Designing an antibody against ZapA

The site on the bacterial cell division protein ZapA poses a problem of mixed chemistry. Its largely helical surface sets acidic and basic side chains among small polar groups and hydrophobic ones. A binder has to fit this shape while compensating for the water it strips from any charges it covers. Here the binder is an antibody Fv, made of heavy and light variable domains. All structures and binding effects are computed predictions, not experimental measurements.

Target sequence: MAQVTVTINERSYQVVCDDGQEAHLSRLGTYVDKRADELVAAVGKVDDARLLVMVSLLLADELSDAYAELDAARAADEGVAAMMSAEESLSANMEDLAIRIENIAERLEQA

Starting design: VH: QVQLQESGPGLVKPSETLSLTCTVSGFSGSKDWWHWVRQAPGKGLEWLGVINYDGKTFYNTPFTSRLTISVDTSKNQFSLKLSSVTAADTAVYYCARDEKTYFDHWGQGTLVTVSS VL: EIVLTQSPDFQSVTPKEKVTITCRASQSVLIFLHWYQQKPDQSPKLLIKHATSLASGIPSRFSGSGSGTDFTLTINSLEAEDAATYYCQQTLSNPLTFGQGTKLEIK

Predicted structure:
Amino acid sequence: MAQVTVTINERSYQVVCDDGQEAHLSRLGTYVDKRADELVAAVGKVDDARLLVMVSLLLADELSDAYAELDAARAADEGVAAMMSAEESLSANMEDLAIRIENIAERLEQA
Amino acid sequence: QVQLQESGPGLVKPSETLSLTCTVSGFSGSKDWWHWVRQAPGKGLEWLGVINYDGKTFYNTPFTSRLTISVDTSKNQFSLKLSSVTAADTAVYYCARDEKTYFDHWGQGTLVTVSS
Amino acid sequence: EIVLTQSPDFQSVTPKEKVTITCRASQSVLIFLHWYQQKPDQSPKLLIKHATSLASGIPSRFSGSGSGTDFTLTINSLEAEDAATYYCQQTLSNPLTFGQGTKLEIK
């Protein structure tokens, strides 16, 4: 087990990861931080917990849009197998993201 | 649109240091991750390492003793230095941007030949 | 290190045919598997991100499937411009690794 520090809106959070995944989580943390920056620019400063909830909802909305794009491609591609695989991968992506967001939220209590 | 361009000497002598620069243009944020990848003639792609705007790095293990990646935020550039080169380091070197773990933009590549 | 093994290494195919390229990871990479196309003397171009999602501007004849260790890139109704080398890439675990490549030629 290893730990990586993820910085979101100038706050640092330690996240536990498998050995070798530190770079992966660091890069995902940067993406979350970029979305947090956009939200702060749009609505002004909010407390950290509310900001992370807003980022989580924004990411969930993006995943819903990706689902809609996959459904629309179904009729054009005649690919029942392709659509089933895409839906499977999107579900795994959403589950992975939810798990990582929960880990970040747990770390907020340990600041 | 993000654009990346590699630059540097195309010929390097054995045992010397290979030095390349990637210049980034057309981006609005500074919180990206920037990768170096190389491809020896007729071979596949080999990841070398990555740096972010804050200078945090991760390297491919065989290169940790010879490779340095750095960033110059005032010029929107990041650089690669590979020391003690041999003919095995002859390759096309690419820089690439990481968005959500995939490389969405690549430079055009620059060939570096290691020859005496 | 996670090894990605592509199959086949090389395939000569007729236009309009369906082409399937596989990538097998030595251990699970979840969905962090991406596909790139590289034409001669060009840089790689992103085709498929996160196993199944088409990258911006990529024709719908390209599709990706799989998760974990077994992944597939499919080209429905191959076109002449699809002659290229195709690489899978995992980005879950350091070091980031690519498959050895699959070269497609058009008859």

Binder residues are marked heavy or light, and numbering runs sequentially along each chain, not by an antibody scheme. Each variant is made from and compared with the parent sequence, meaning the best design so far.

1. Problem: Is the light L92I variant worth pursuing for binding? Solution: Not for binding, which is predicted to stay about the same. In CDR-L3, leucine and isoleucine both rest against target Q21 and H24, so this contact seems indifferent to where the side chain branches. The parent sequence keeps leucine.

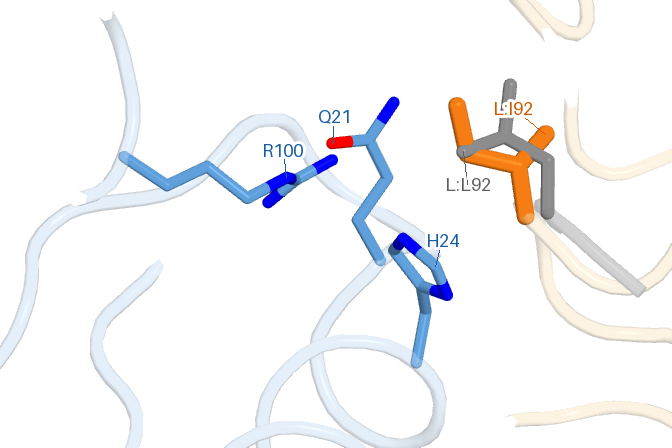
Light L92I is shown with the old side chain in gray, the new one in orange, and target Q21, H24 and R100 in blue. Here and below, any dashes link polar atoms that lie close in one sampled model; the discussion ignores those that don't recur across predictions.

2. Problem: How does predicted affinity respond to heavy D98W? Solution: It falls sharply. Heavy D98, in CDR-H3, forms a salt bridge with target R27. Tryptophan removes the negative charge and adds considerable bulk. Either could be responsible, since the variant cannot be placed reliably on the target. The change is dropped.

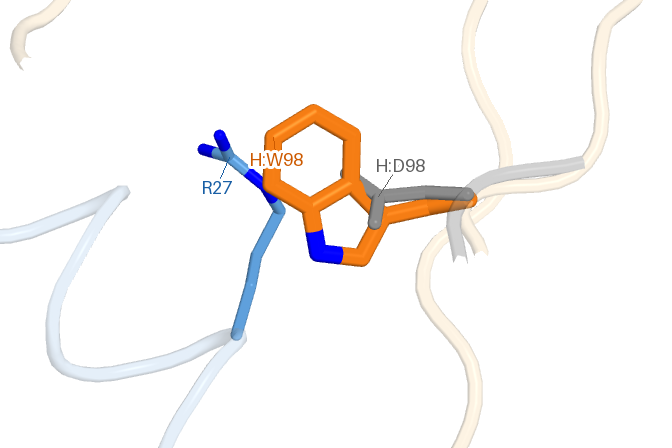
Heavy D98W is shown with target R27, with the variant laid onto the parent's pose.

3. Problem: Is the heavy D98S variant worse at binding than the parent sequence? Solution: Yes, it is predicted to be far worse, again without a dependable pose. Serine is small and polar but cannot form a salt bridge with target R27. A large and a small replacement both fare badly, which points to the lost charge. Aspartate stays.

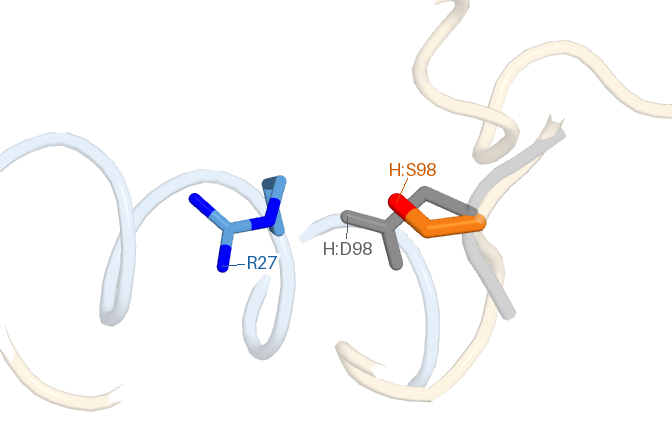
Heavy D98S is overlaid on the parent's pose beside target R27.

4. Problem: Is there any binding benefit from heavy K100Q, heavy T101L and light L33V? Solution: None; the set is a predicted liability and is discarded. In the parent's CDR-H3, heavy K100 lies against target Y31 and heavy T101 against target L28. Light L33, in CDR-L1, has no consistent target contact. The variant's pose is uncertain, so contacts cannot explain the loss or single out a change.

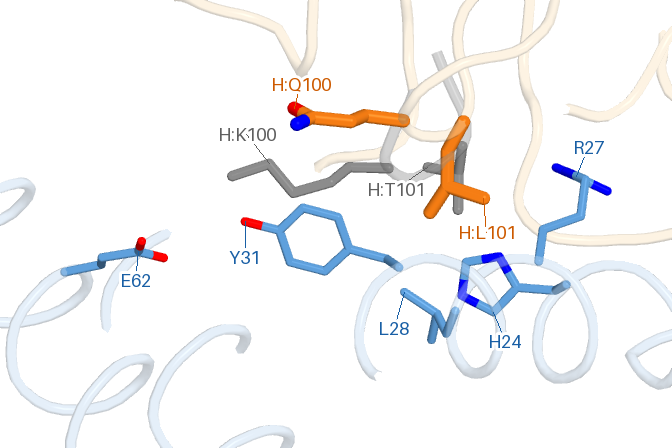
Heavy T101L and K100Q are shown with target H24, R27, L28, Y31 and E62.

5. Problem: Up, down or flat: how do light F32Y and S93Y affect binding? Solution: Predicted binding goes up. In CDR-L1, light Y32 keeps the ring contact with target H24 and adds packing and a hydrogen bond to target D96. In CDR-L3, light S93 only grazes target G20, whereas tyrosine covers target G20 and Q21 and hydrogen bonds to the latter. Tyrosine's broad ring and polar tip plausibly suit this surface, though neither change is tested alone. Both enter the parent sequence.

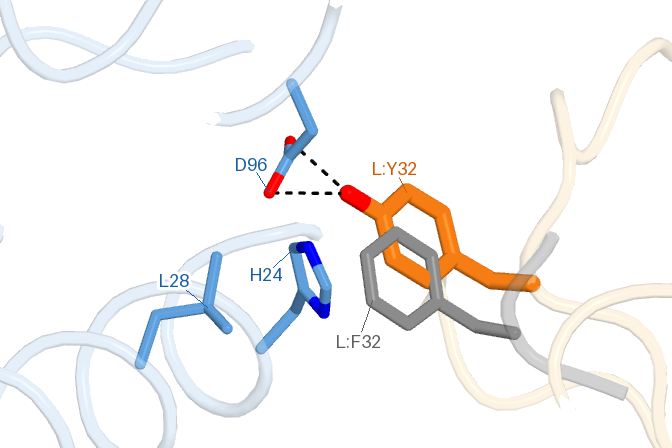
Light F32Y is shown with target H24, L28 and D96.

6. Problem: Would heavy K31W hurt how this binder sticks to the target? Solution: Yes, it is predicted to hurt. Heavy K31, in CDR-H1, forms salt bridges with target D33 and D37, and meets target K34 through packing and a backbone hydrogen bond. Tryptophan touches all three and target T30, but the pose shifts and heavy D32 also loses its salt bridge to target K34. Packing seems a poor substitute for paired charges here, and lysine stays.

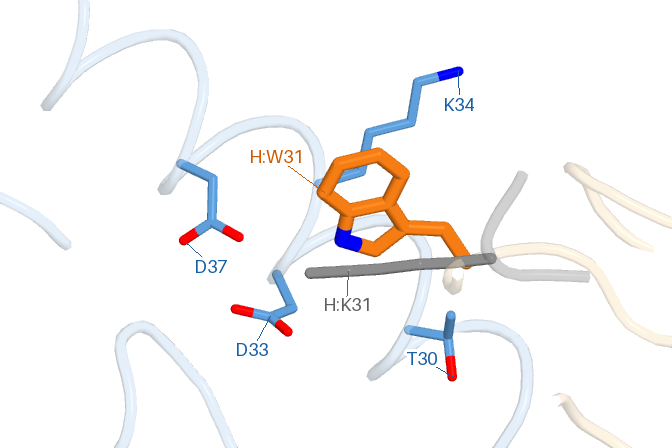
Heavy K31W is shown with target T30, D33, K34 and D37.

7. Problem: Is the variant with heavy W33S and light T52R worth pursuing? Solution: No, it is predicted to bind far worse and is set aside. Heavy W33, in CDR-H1, spans target S26, R27 and T30 and hydrogen bonds to that threonine; serine reaches only the arginine. Heavy K31 also loses its packing against target K34, and heavy K56 its hydrogen bond to target S26. Light position 52, in CDR-L2, skims target A86 and S89 before and after, so the missing ring is the likelier cause, though it is not isolated.

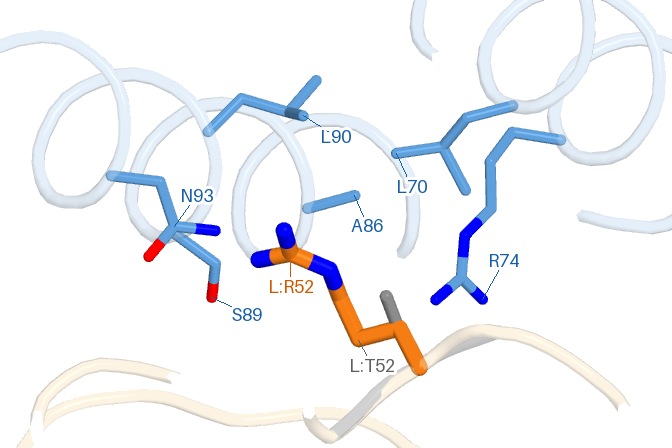
Light T52R is shown with target residues including A86, S89, L90 and N93, with the parent laid onto the new pose.

8. Problem: What happens to predicted affinity with light N94S? Solution: It holds about steady. This CDR-L3 residue hydrogen bonds to target G20, backbone to backbone, and serine preserves the bond. That probably explains why the swap matters little. The parent sequence is unchanged.

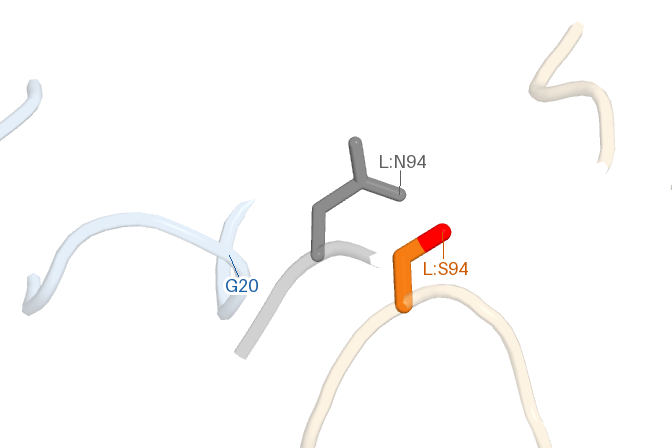
Light N94S is shown with target G20.

9. Problem: Is the heavy K100L variant worse at binding than the parent sequence? Solution: No, it is predicted to be better, and it becomes the parent sequence. Like lysine, leucine lies against target Y31, while the pose shifts and heavy T101 loses contact with target L28. These contacts alone do not explain the gain. One possibility is that leucine offers the aromatic ring a hydrophobic partner without the cost of partly burying a charge.

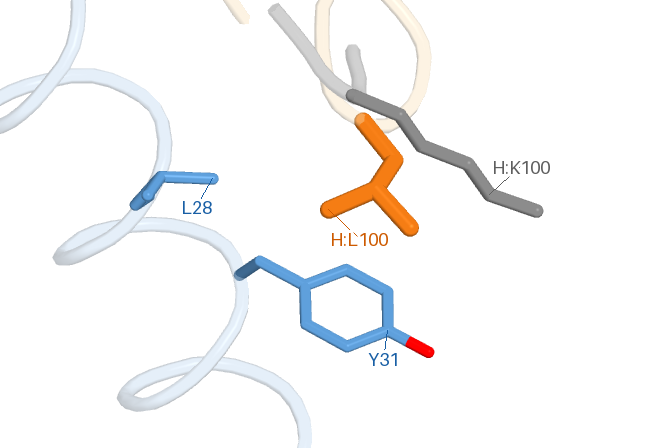
Heavy K100L is shown with target L28 and Y31.

10. Problem: Is there any binding benefit from heavy K31N, heavy W33Y and light N94S? Solution: None; together they are a large predicted liability and are dropped. In a shifted pose, heavy N31 only brushes the helix and lacks the salt bridges to target D33 and D37. Heavy Y33 still contacts target R27 and T30, with hydrogen bonds to target S26 and T30. Light S94, neutral on its own earlier, keeps its backbone bond. Suspicion falls on the lost charge, the smaller ring, or both.

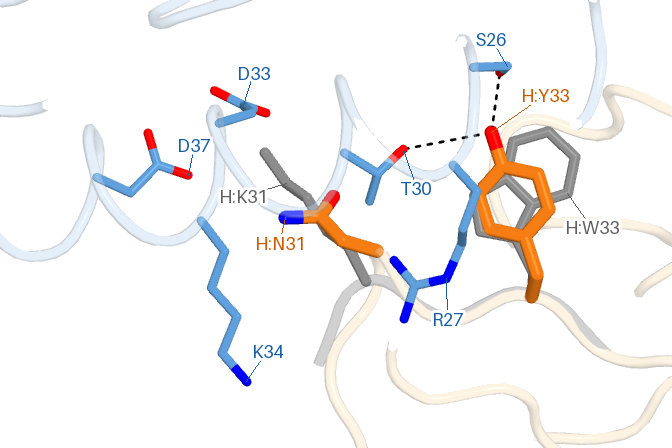
Heavy W33Y and K31N are shown with target S26, R27, T30, D33, K34 and D37, with the parent laid onto the new pose.

11. Problem: Up, down or flat: how do light Y32H and L96Y affect binding? Solution: Predicted binding goes down, so neither is kept. Light Y32 now contacts only target H24, as does histidine. In CDR-L3, light position 96 trades a glancing contact with target R27 for equally faint ones with target A23 and H24. The pose moves, and target R27 gains packing from heavy T101 but loses its backbone hydrogen bond with light T91. That lost bond may contribute, but it cannot be assigned to either change.

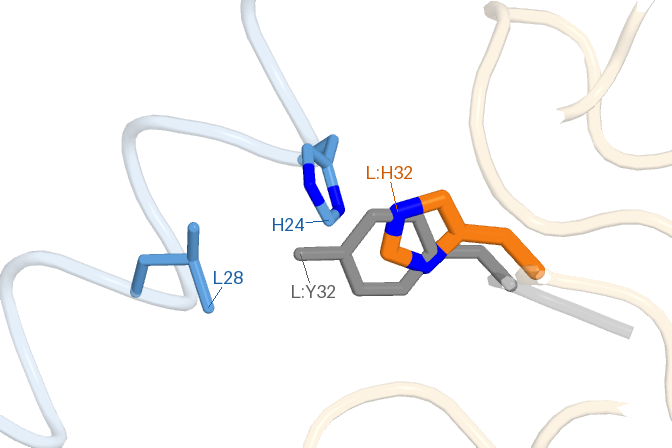
Light Y32H is shown with target H24 and L28.

12. Problem: Would heavy K31F hurt the binder's hold on the target? Solution: Yes, it is expected to. Like tryptophan, phenylalanine lies against target T30, D33, K34 and D37 but cannot form salt bridges. As the pose shifts, heavy D32 loses its bridge to target K34 and heavy D98 its packing against target R27. This second aromatic result supports the inference that the acidic patch prefers a positive partner. Lysine stays.

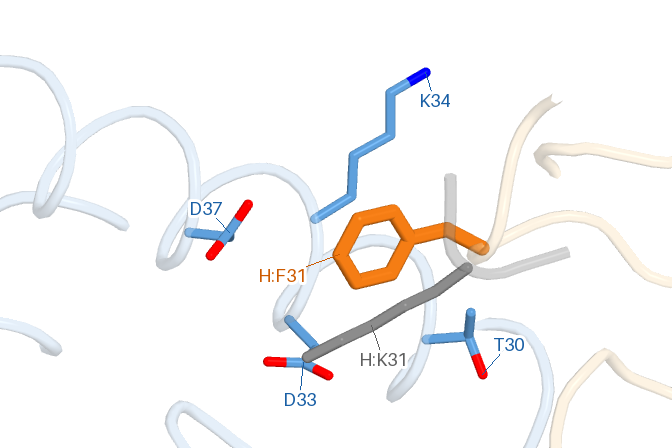
Heavy K31F is shown with target T30, D33, K34 and D37.

13. Problem: Is the variant with heavy F58E and light N94R worth pursuing? Solution: No, its predicted binding is far worse, and the parent sequence stands. Heavy F58, in CDR-H2, covers target E22, A23 and S26, while glutamate retains only the alanine contact. Losing the ring and placing an acid near target E22 could both be costly. Light R94 keeps the backbone bond to target G20, although a penalty from arginine cannot be excluded.

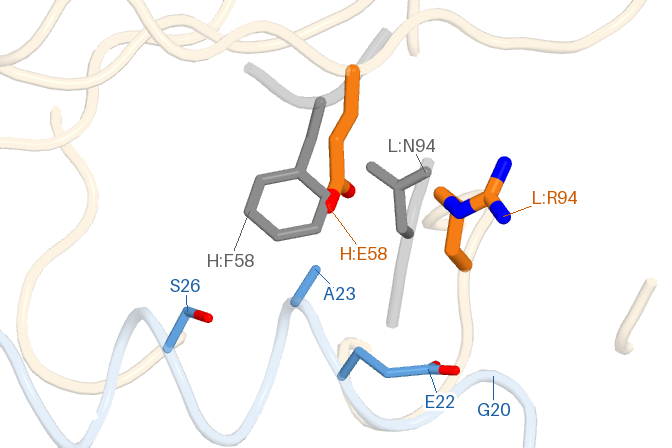
Heavy F58E and light N94R are shown with target G20, E22, A23 and S26.

14. Problem: How does predicted affinity respond to heavy D32N, light L30R and light N94S? Solution: It rises, and all three enter the parent sequence. In CDR-H1, heavy N32 gives up the salt bridge to target K34 and has no lasting target contact. In CDR-L1, light R30 just reaches target A92, where leucine makes no regular contact. Light S94 keeps its bond to target G20, and the pose shifts. The contacts do not explain the gain, but the lost bridge appears dispensable in this combination.

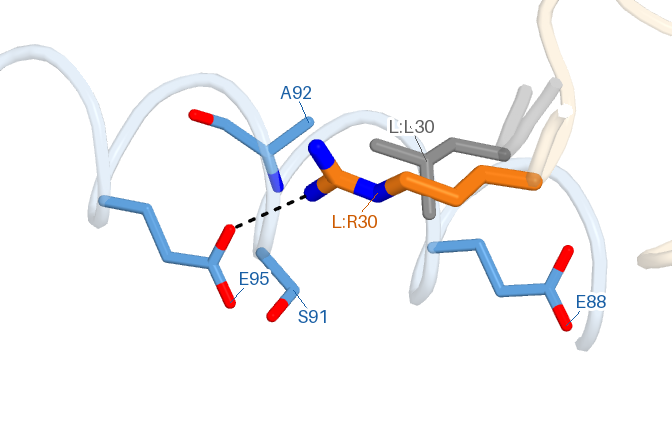
Light L30R is shown with target E88, S91, A92 and E95.

15. Problem: Is the variant with heavy S30Y, heavy W33D and light Y32S worse at binding than the parent sequence? Solution: Yes, it is predicted to be much worse and is discarded. Heavy D33 holds target T30 but loses target S26 and R27. Light S32 scarcely meets target H24, and heavy Y30, in CDR-H1, loses serine's faint contact with target K34. Heavy K56 also loses its hydrogen bond to target S26. New contacts from heavy Y53 to target T7, T30 and D33 apparently cannot make up for removing two interface rings.

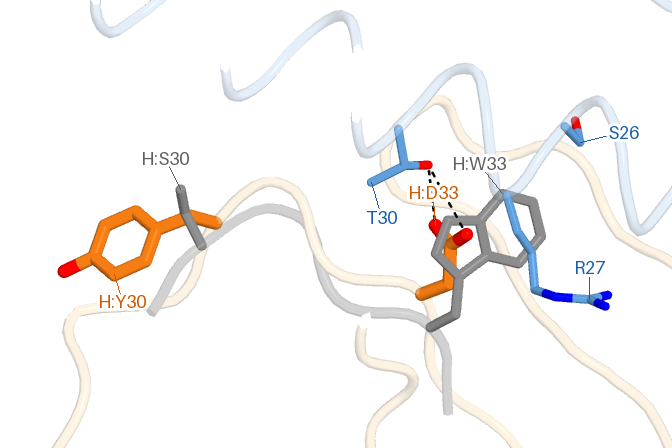
Heavy W33D and S30Y are shown with target S26, R27 and T30.

16. Problem: Is there any binding benefit from heavy D98H and light Y32M? Solution: None; the pair is a large predicted liability and is not kept. Heavy H98 still lies against target R27, but a hydrogen bond replaces the salt bridge. Light M32 maintains contact with target H24. Elsewhere, heavy Y53 gains packing against target T30 and heavy F58 loses it at target S26. The missing negative charge fits the other results at heavy position 98, though methionine may share responsibility.

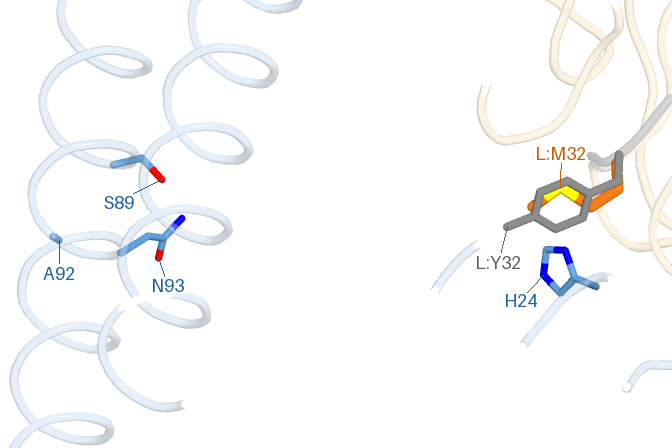
Light Y32M is shown with target H24, S89, A92 and N93.

The best design is variant 14, predicted to bind far better than the start. It carries heavy D32N and K100L with light L30R, F32Y, S93Y and N94S.

Final design: VH: QVQLQESGPGLVKPSETLSLTCTVSGFSGSKNWWHWVRQAPGKGLEWLGVINYDGKTFYNTPFTSRLTISVDTSKNQFSLKLSSVTAADTAVYYCARDELTYFDHWGQGTLVTVSS VL: EIVLTQSPDFQSVTPKEKVTITCRASQSVRIYLHWYQQKPDQSPKLLIKHATSLASGIPSRFSGSGSGTDFTLTINSLEAEDAATYYCQQTLYSPLTFGQGTKLEIK

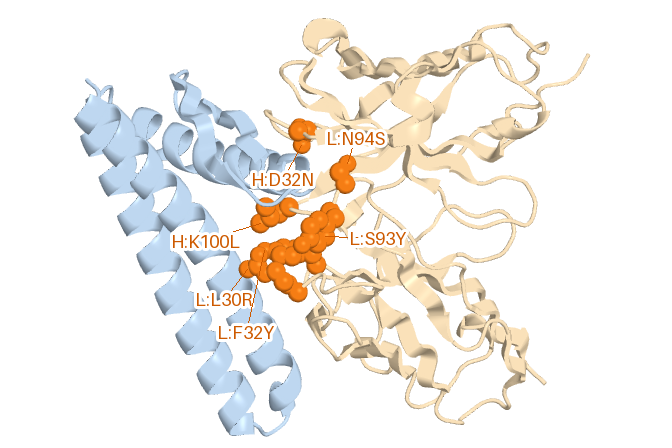
The final complex is shown with the target in pale blue, the binder in pale orange, and side chains that differ from the start as orange spheres.

For this target, the predictions favor two charged anchors: an aspartate at heavy 98 facing target R27, and a lysine at heavy 31 facing target D33 and D37. Single changes support both. They also favor leucine over lysine at heavy 100, where it sits against target L28 and Y31 in the final complex.

Around these positions the predictions favor aromatic side chains, although the evidence comes from combined changes. Heavy W33 covers target S26, R27 and T30, and heavy F58 covers target E22, A23 and S26. Light Y32 meets target H24, and light Y93 meets target G20 and Q21. There is some freedom at light 92, which accepts leucine or isoleucine, and at light 94, where asparagine and serine make the same backbone bond.

The predictions argue against neutralizing either anchor, even for a ring that touches more residues, and against replacing the interface aromatics with small or acidic side chains.